An antibody Fv against a phage tail assembly protein

An aspartate stands out at this site, perched just after a lysine and a proline on a loop between helices. It belongs to the target, a phage tail assembly protein from Actinomycetes. All structures here are models, and every verdict on binding is a prediction drawn from them, with nothing measured.

Target: MPEKTPQDRKAKDGGHRFTVGGKTYTLPAISEDAAAQIPGGYMYDAAMKPDDDMAQLRLAFATLEAAKPSPAALTALKSLPAPQMLEVIGAWMGESSGSSD

Starting design: VH: EVKLEESGGGLVQPGGSMKLSCVASRFTYDMYAMNWVRQSPEKGLEWVAQIQRLLKFIATHYAESVKGRFTISRDDSKSSVYLQMNNLRAEDTGIYYCTGPKMRNWGQGTLVTVSA VL: DIVMTQAAPSVPVTPGESVSISCRSSKSLLYSDGKNNLYWFLQRPGQSPQLLIYRASNRFSGVPDRFSGSGSGTAFTLRISRVEAEDVGVYYCMQTLEPTRTFGAGTKLELK

The predicted pose of the binder on its target:
């Protein structure tokens, strides 16, 4: 079986770990307070247009900003090539939404 | 590129149950919504169900023809989507595909045959 | 549900000809952002469906430029210039205005 990638690991405190250049960083768990700051229109648009990447990205980036990651984690995340950055964000949001199975 | 593989199909009697699985070769951000689509000679392509990840919530949608009988679910840690099908009818017979939000990638499909 | 109608169940064609395939919707697919929520797919014999056109007129990556989509609101057309043998198969339109997608019944392109 292949090993899990560093981007797939969940931090003990509910945050999401990812690795850049051999160093590990954490995106914080999406708290109730952070979720309350998300514009309702972004949520509505994402839900109603499930094939609209921009609606999803607006929701994702608003969520990232509301979660208030450390400057070091944010800088590391933004240093990744775009596809890899989006994979980290997607995994982070997926862990916060939980599994429906 | 992400590859999708459906499995779990087979022969089942009317009123029976079956669970389909769809496994992606890796998780990607564009799996924020996943769909099941089926195909039969009589109806062609027919959308069946959708599951969305929305922050802390999971949203689901179903075609009217399957509502109350089918349940879509997901496990992002396994890059997987499932379709639980209960109280199956002959008209549910077909090839079942899973596909992403823009329906760019399709698996090979898994055949479900509902016959007495 | 939004009903998608493809009036022609099949269209015979000779290679080199140009053809058009029509699709109508029971409700306007034009959204407030100015985009038409209509996709076109091709399913070749023995293959899974493949995306050709998204949002009525945008070719998906790798789709030859002989395929073009047009239309707005409730009436849409897929045009295939200089049809090739590999273009045979069934063409489907699908609305994406609502999360609950619906397909047309398909139009089979056949060689004469």
């Amino acid at each position: 079986m292949p090993e899990k990638t560093p981007q797939d690991r969940k931090a003990k405190d509910g945050g999401h770990r990812f690795t850049v250049g051999g160093k590990t960083y954490t995106l914080p768990a999406i708290s109730e307070d952070a979720a309350a700051q998300i514009p309702g229109g972004y949520m509505y648009d994402a839900a109603m247009k499930p094939d609209d990447d921009m609606a999803q990205l607006r929701l994702a980036f608003a969520t990232l900003e509301a979660a208030k990651p450390s400057p070091a984690a944010l800088t590391a995340l933004k240093s990744l090539p775009a596809p890899q950055m989006l994979e980290v964000i997607g995994a982070w949001m997926g862990e916060s939404s939980g599994s429906s199975d | 590129e992400v590859k999708l593989e459906e499995s779990g199909g087979g022969l089942v009697q009317p009123g029976g149950s079956m669970k389909l699985s769809c496994v992606a070769s890796r998780f990607t951000y564009d799996m924020y919504a996943m769909n099941w689509v089926r195909q039969s000679p009589e109806k062609g392509l027919e959308w069946v169900a959708q599951i969305q990840r929305l922050l802390k919530f999971i949203a689901t949608h179903y075609a009217e023809s399957v509502k109350g009988r089918f349940t879509i679910s997901r496990d992002d840690s396994k890059s997987s989507v499932y379709l639980q099908m209960n109280n199956l009818r002959a008209e549910d017979t077909g090839i079942y595909y899973c596909t992403g939000p823009k329906m760019r990638n399709w698996g090979q499909g898994t055949l479900v045959t509902v016959s007495a | 549900d939004i009903v998608m109608t493809q009036a022609a169940p099949s269209v015979p064609v000779t290679p080199g000809e140009s053809v058009s395939i029509s699709c109508r919707s029971s409700k306007s697919l034009l959204y407030s952002d100015g985009k038409n929520n209509l996709y076109w797919f091709l399913q070749r014999p023995g293959q899974s469906p493949q995306l050709l056109i998204y949002r009525a007129s945008n070719r998906f990556s790798g789709v030859p430029d002989r395929f073009s989509g047009s239309g707005s609101g409730t009436a849409f057309t897929l045009r295939i210039s200089r049809v090739e043998a590999e273009d045979v198969g069934v063409y489907y339109c699908m609305q994406t205005l609502e999360p609950t997608r619906t397909f047309g019944a398909g139009t089979k392109l056949e060689l004469k």

Numbering runs sequentially along each chain. Each round mutates the working design, the best so far, and is compared with it.

Q: Heavy-chain Tyr29, in CDR-H1, lies against the target's Gln56, Leu57, Ala60, Leu86 and Gly90 and hydrogen-bonds to the Gln56 backbone. Is any binding penalty predicted from Tyr29→Trp?

A: None; it is a predicted bonus, and Trp29 joins the working design. It touches the same five residues without the hydrogen bond. The broader ring probably covers this largely nonpolar patch better.

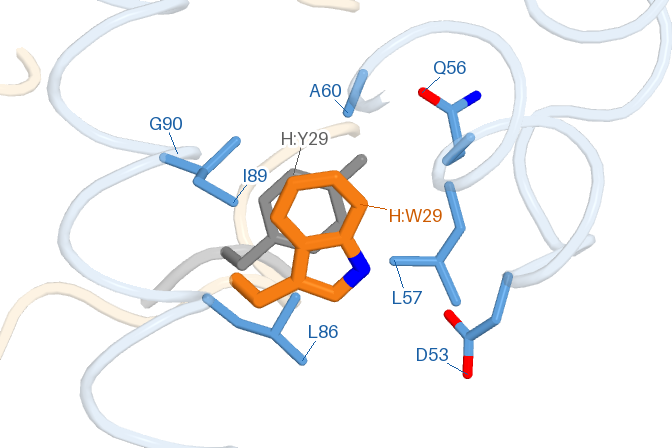
Heavy-chain Tyr29→Trp by target Gln56, Leu57 and Leu86, with the old side chain gray, the new one orange and target residues blue. Only one of the repeated predictions is pictured each time, with dashes for its possible hydrogen bonds; a bond that most other predictions lack is treated as absent in the text.

Q: Heavy-chain Leu55, in CDR-H2, touches target Ile38, Met43 and Thr63, and its backbone bonds to Ser97. Would you keep Leu55→Met or drop it?

A: Keep it; predicted binding improves, so Met55 goes forward. The backbone bond goes, but the longer, flexible side chain also reaches target Ile30 and Ala35, which may improve its fit in this hydrophobic pocket.

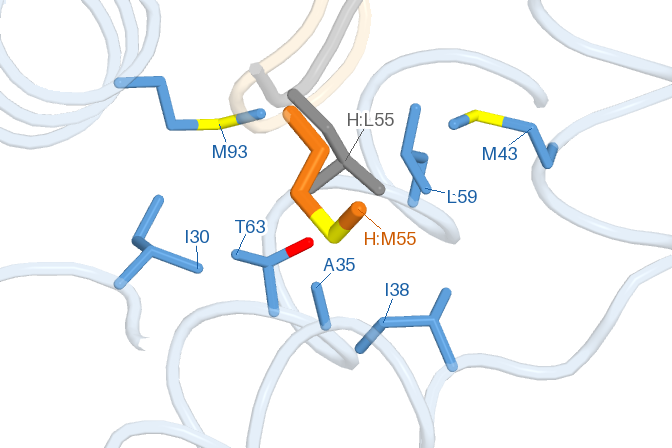
Heavy-chain Leu55→Met among target Ile30, Ala35, Ile38 and Met43.

Q: Heavy-chain Ile58 in CDR-H2 rests on target Ser97 and Ser100, and light-chain Pro99 in CDR-L3 on target Met48 and Pro50. Is heavy-chain Ile58→Gln/light-chain Pro99→Lys bad news for binding?

A: Yes, predicted binding suffers badly. Gln58 only grazes target Ser97 and Gly98, and Lys99 keeps Met48 but loses Pro50. Lost nonpolar contact is a plausible cause, though neither mutation can be singled out.

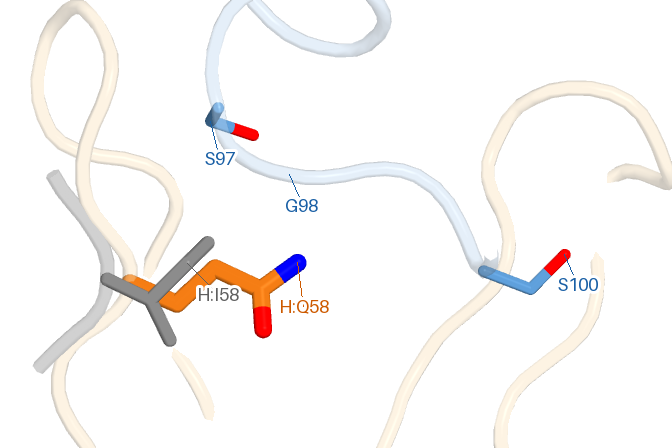
Heavy-chain Ile58→Gln beside target Ser97, Gly98 and Ser100.

Q: Heavy-chain Met55 touches target Ile30, Ala35, Ile38, Met43 and Thr63, while nearby heavy-chain Phe57 leans on Met43. Say we introduce Met55→Val/Phe57→Val. Gain, loss or no real change?

A: A predicted gain, and both valines enter the working design. Val55 trades target Ile30 and Ala35 for Leu59, while Val57 merely brushes Ser97. The backbones of heavy-chain Leu54 and Lys56 now bond to target Ser97, so the smaller pair may let the loop settle better. The credit belongs to the pair.

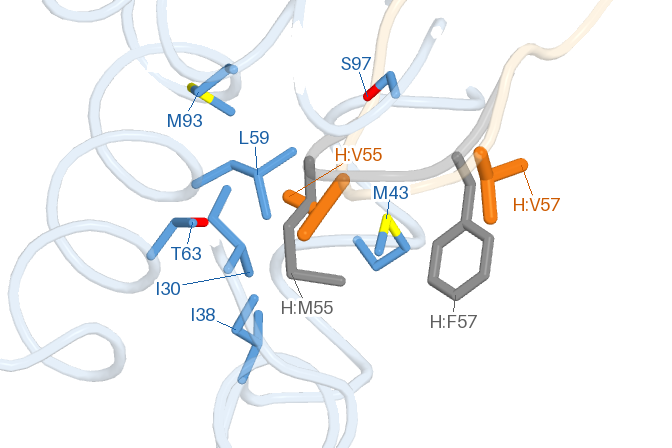
Heavy-chain Met55→Val/Phe57→Val near target Ile38, Met43, Leu59 and Ser97.

Q: Heavy-chain Tyr32, in CDR-H1, hydrogen-bonds to target Asp53 and touches Gln56. Claim: Tyr32→Arg binds about as well as the working design. True or false?

A: False; it is predicted to bind worse. Arg32 gains a salt bridge to target Asp53 and a bond to the Pro50 backbone, but heavy-chain Trp29 loses target Leu57 and heavy-chain Gln50 loses target Pro50. The charge pair may not repay the disturbed packing.

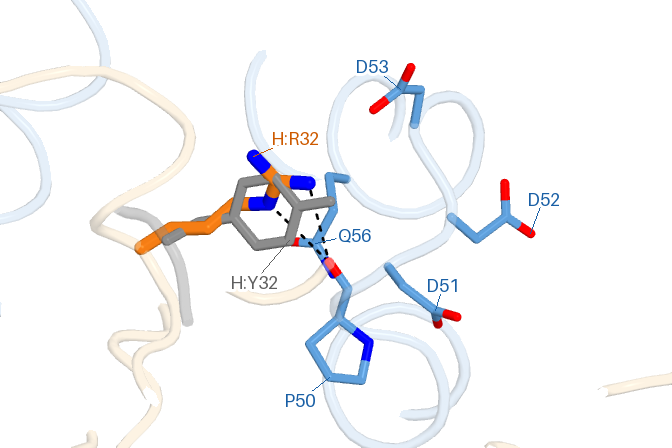
Heavy-chain Tyr32→Arg near target Pro50, Asp53 and Gln56.

Q: Light-chain Arg101, in CDR-L3, forms a salt bridge with target Asp51, the loop aspartate. How does predicted affinity change with Arg101→Asn?

A: It falls sharply. Asn101 makes no lasting contact with the target, probably being too short, and it has no charge to offer the carboxylate.

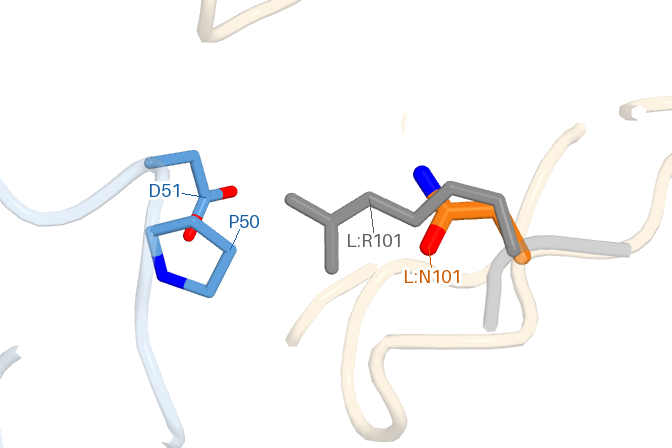
Light-chain Arg101→Asn by target Pro50 and Asp51.

Q: Heavy-chain Pro101, in CDR-H3, only skims target Pro50 and Asp51. Does Pro101→Arg carry a binding penalty?

A: Yes, a penalty is predicted. The arginine bonds to the target's Pro50 backbone, touches Gln56 and pairs with Asp53, yet heavy-chain Trp29 loses target Gln56 and Leu57. The bulky newcomer may crowd its neighbours, and proline's restraint on the loop is gone.

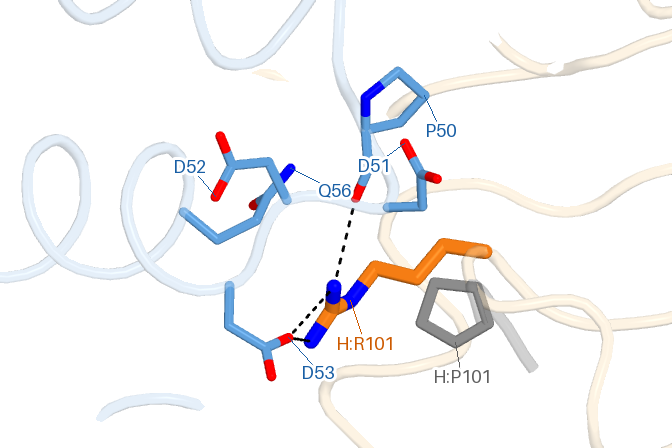
Heavy-chain Pro101→Arg near target Pro50, Asp53 and Gln56.

Q: Heavy-chain Trp29 covers target Gln56, Leu57, Ala60, Leu86 and Gly90, and heavy-chain Tyr32 meets Asp53 and Gln56. Should Trp29→Tyr/Tyr32→Asn be kept or dropped?

A: Drop it; predicted binding suffers. Tyr29 misses target Ala60 and Gly90, and Asn32 bonds to Gln56 instead of Asp53. The result fits the earlier preference for tryptophan, but leaves the asparagine's share unknown.

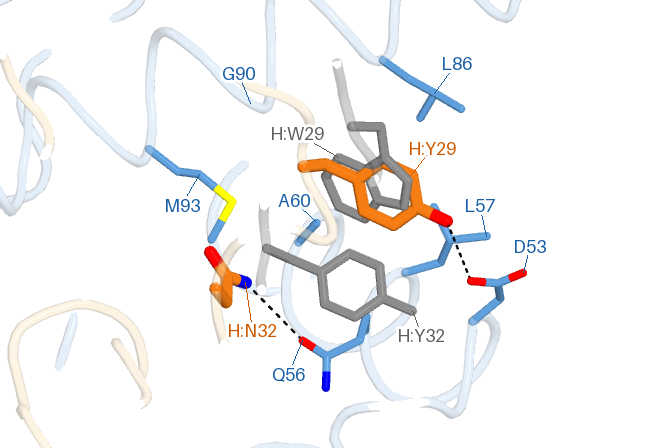
Heavy-chain Trp29→Tyr/Tyr32→Asn near target Asp53, Gln56, Ala60 and Gly90.

Q: Heavy-chain Pro101 again has just its faint contact with target Pro50 and Asp51. Is Pro101→Ala bad news?

A: Yes, predicted binding drops steeply. Alanine skims the same two residues, so its own contacts explain little. Heavy-chain Tyr32, however, leaves target Asp53 and Gln56 for Gly90. With both small and large replacements losing, proline probably holds this region in shape.

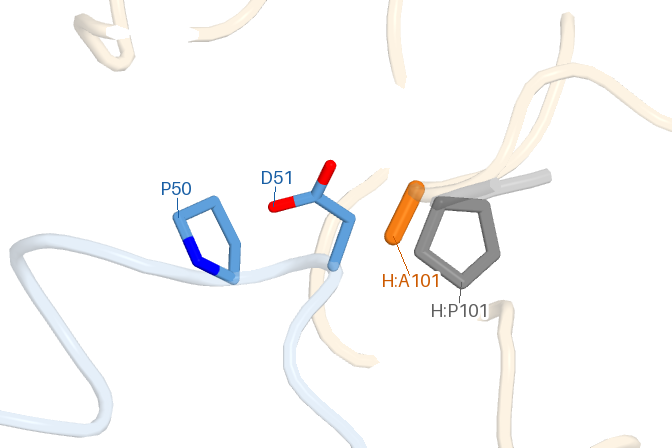
Heavy-chain Pro101→Ala beside target Pro50 and Asp51.

Q: Suppose light-chain Arg101, the salt-bridge partner of target Asp51, undergoes Arg101→Val. Gain, loss or no real change?

A: A large predicted loss. Valine has no stable hold on the target, and a new salt bridge from heavy-chain Arg104 to target Asp53 does not compensate. Polar and nonpolar substitutes have both lost, suggesting that reach and positive charge matter here.

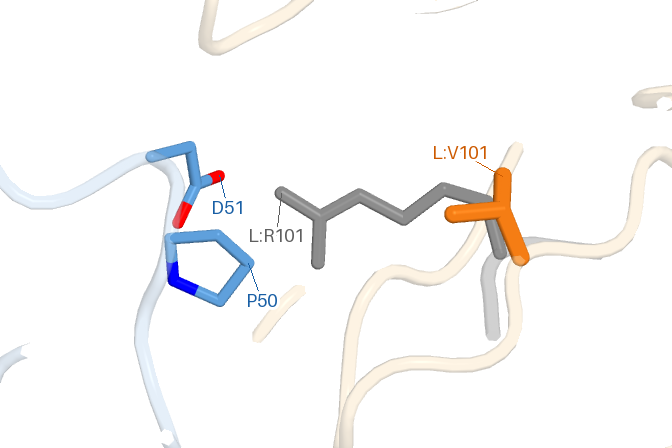
Light-chain Arg101→Val by target Pro50 and Asp51.

Q: In CDR-H2, heavy-chain Arg53 lies on target Met93 and Gly94. Heavy-chain Leu54 touches target Met43, Ala46 and Ala47, with a backbone bond to Ser97. True or false: Arg53→Lys/Leu54→Phe leaves binding about equal?

A: False; predicted binding is much worse. Lys53 leaves target Met93, touches Ser97 and bonds to the Gly94 backbone. Phe54 adds target Leu59 but loses the Ser97 bond. Heavy-chain Trp29 also loses target Ala60 and Gly90, hinting that the pair shifts the fit.

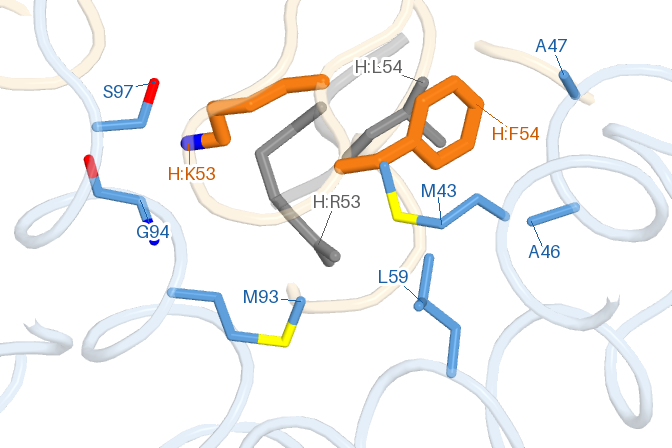
Heavy-chain Arg53→Lys/Leu54→Phe near target Met43, Leu59, Met93 and Gly94.

Q: Heavy-chain Arg53 rests on target Met93 and Gly94, and light-chain Tyr39 in CDR-L1 hydrogen-bonds to target Asp51. Describe the change in predicted affinity from heavy-chain Arg53→Tyr/light-chain Tyr39→Gly.

A: Predicted affinity falls. Tyr53 touches target Gly94 and Ser97 and makes a backbone bond to Gln56, but loses Met93. Gly39 has no side chain to offer target Asp51. Either loss could be responsible.

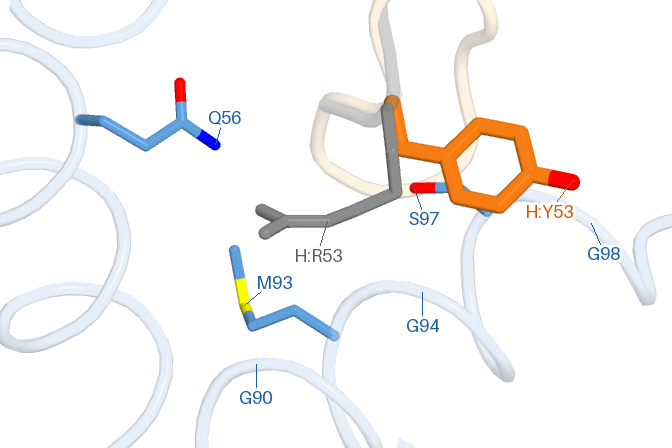
Heavy-chain Arg53→Tyr near target Gln56, Met93, Gly94 and Ser97.

Q: Heavy-chain Leu54 sits against target Met43, Ala46 and Ala47, its backbone bonded to Ser97. Any binding penalty from Leu54→Ile?

A: Yes, the model predicts one. Ile54 loses target Ala46 and the Ser97 bond, and heavy-chain Val55 loses target Met43 and Thr63. Isoleucine matches leucine in size but branches nearer the backbone, which probably unsettles the loop.

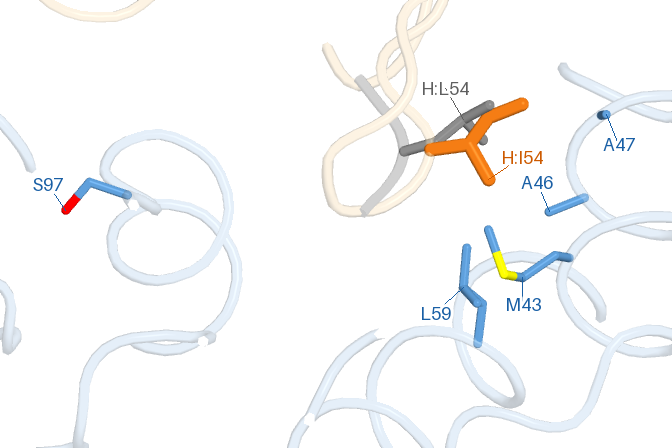
Heavy-chain Leu54→Ile near target Met43, Ala46, Ala47 and Ser97.

Q: Heavy-chain Phe27, in CDR-H1, lies over target Gly90 and Ala91. Would you keep Phe27→Arg or drop it?

A: Either way; predicted binding hardly shifts, and the working design retains Phe27. Arg27 keeps target Ala91, loses Gly90 and forms a salt bridge with Glu95, apparently an even trade.

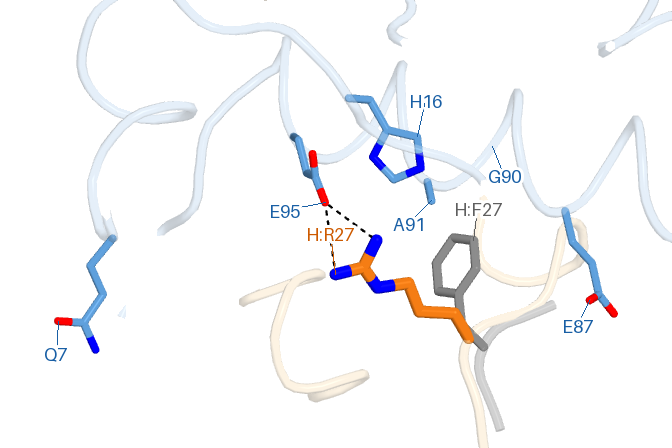
Heavy-chain Phe27→Arg near target Gly90, Ala91 and Glu95.

Q: Return to heavy-chain Leu54, with its contacts to target Met43, Ala46, Ala47 and Ser97. Is Leu54→Arg bad news for binding?

A: Yes, predicted binding suffers heavily. Arg54 touches only target Ala47, and heavy-chain Lys56 loses its salt bridge to target Glu32 and its bond to Ser97. A long, charged side chain likely suits this nonpolar surface poorly.

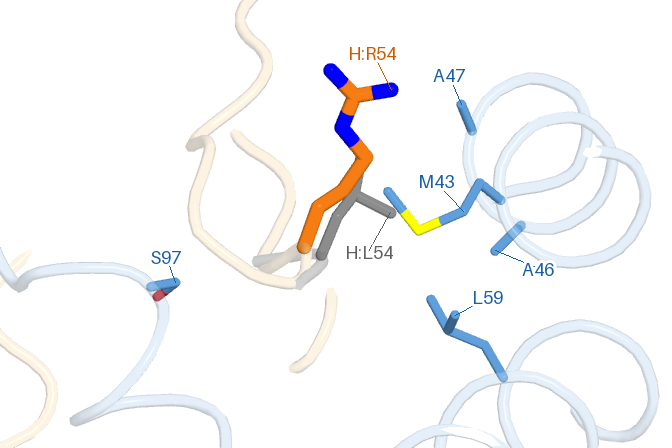
Heavy-chain Leu54→Arg near target Met43, Ala46 and Ala47.

Q: Heavy-chain Arg53 lies along target Met93 and Gly94. Say we make Arg53→Lys alone. Gain, loss or no real change?

A: A predicted loss. Lys53 keeps target Gly94 and bonds to the Gly90 backbone but loses Met93, as every replacement here does. Charge is preserved, so arginine's shape probably matters. The milder drop than with Arg53→Lys/Leu54→Phe suggests that phenylalanine adds a cost of its own.

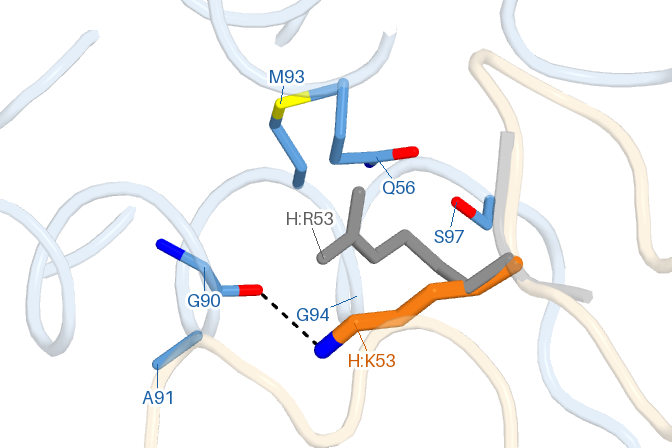
Heavy-chain Arg53→Lys near target Gly90, Met93 and Gly94.

The overall best is the design from round four, carrying heavy-chain Tyr29→Trp/Leu55→Val/Phe57→Val. It is predicted to bind far better than the start, with a confidently modelled interface.

Final design: VH: EVKLEESGGGLVQPGGSMKLSCVASRFTWDMYAMNWVRQSPEKGLEWVAQIQRLVKVIATHYAESVKGRFTISRDDSKSSVYLQMNNLRAEDTGIYYCTGPKMRNWGQGTLVTVSA VL: DIVMTQAAPSVPVTPGESVSISCRSSKSLLYSDGKNNLYWFLQRPGQSPQLLIYRASNRFSGVPDRFSGSGSGTAFTLRISRVEAEDVGVYYCMQTLEPTRTFGAGTKLELK

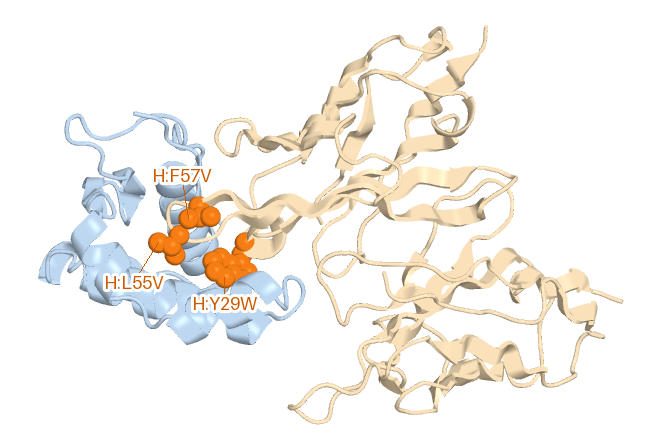
The whole final complex, with the target pale blue, the binder pale orange and side chains that differ from the start as orange spheres.

On the target's helices, the predictions favor well-fitted packing: tryptophan at heavy-chain 29 over target Leu57, Ala60 and Leu86, leucine at heavy-chain 54 against target Met43, Ala46 and Ala47, and arginine at heavy-chain 53 along target Met93. Heavy-chain 55 suits a nonpolar side chain, with valine at both 55 and 57 the best combination tried. Heavy-chain 27 accepts phenylalanine or arginine.

Around the target's acidic loop, the predictions favor light-chain Arg101 paired with target Asp51, heavy-chain Tyr32 bonded to target Asp53, and proline at heavy-chain 101. Heavy-chain Ile58 and light-chain Tyr39 and Pro99 are prudent to retain, though none is tested alone. The changes to avoid are removing the Asp51 salt bridge, altering the shape or charge of heavy-chain Leu54, and adding arginines toward target Asp53 at the expense of nearby packing.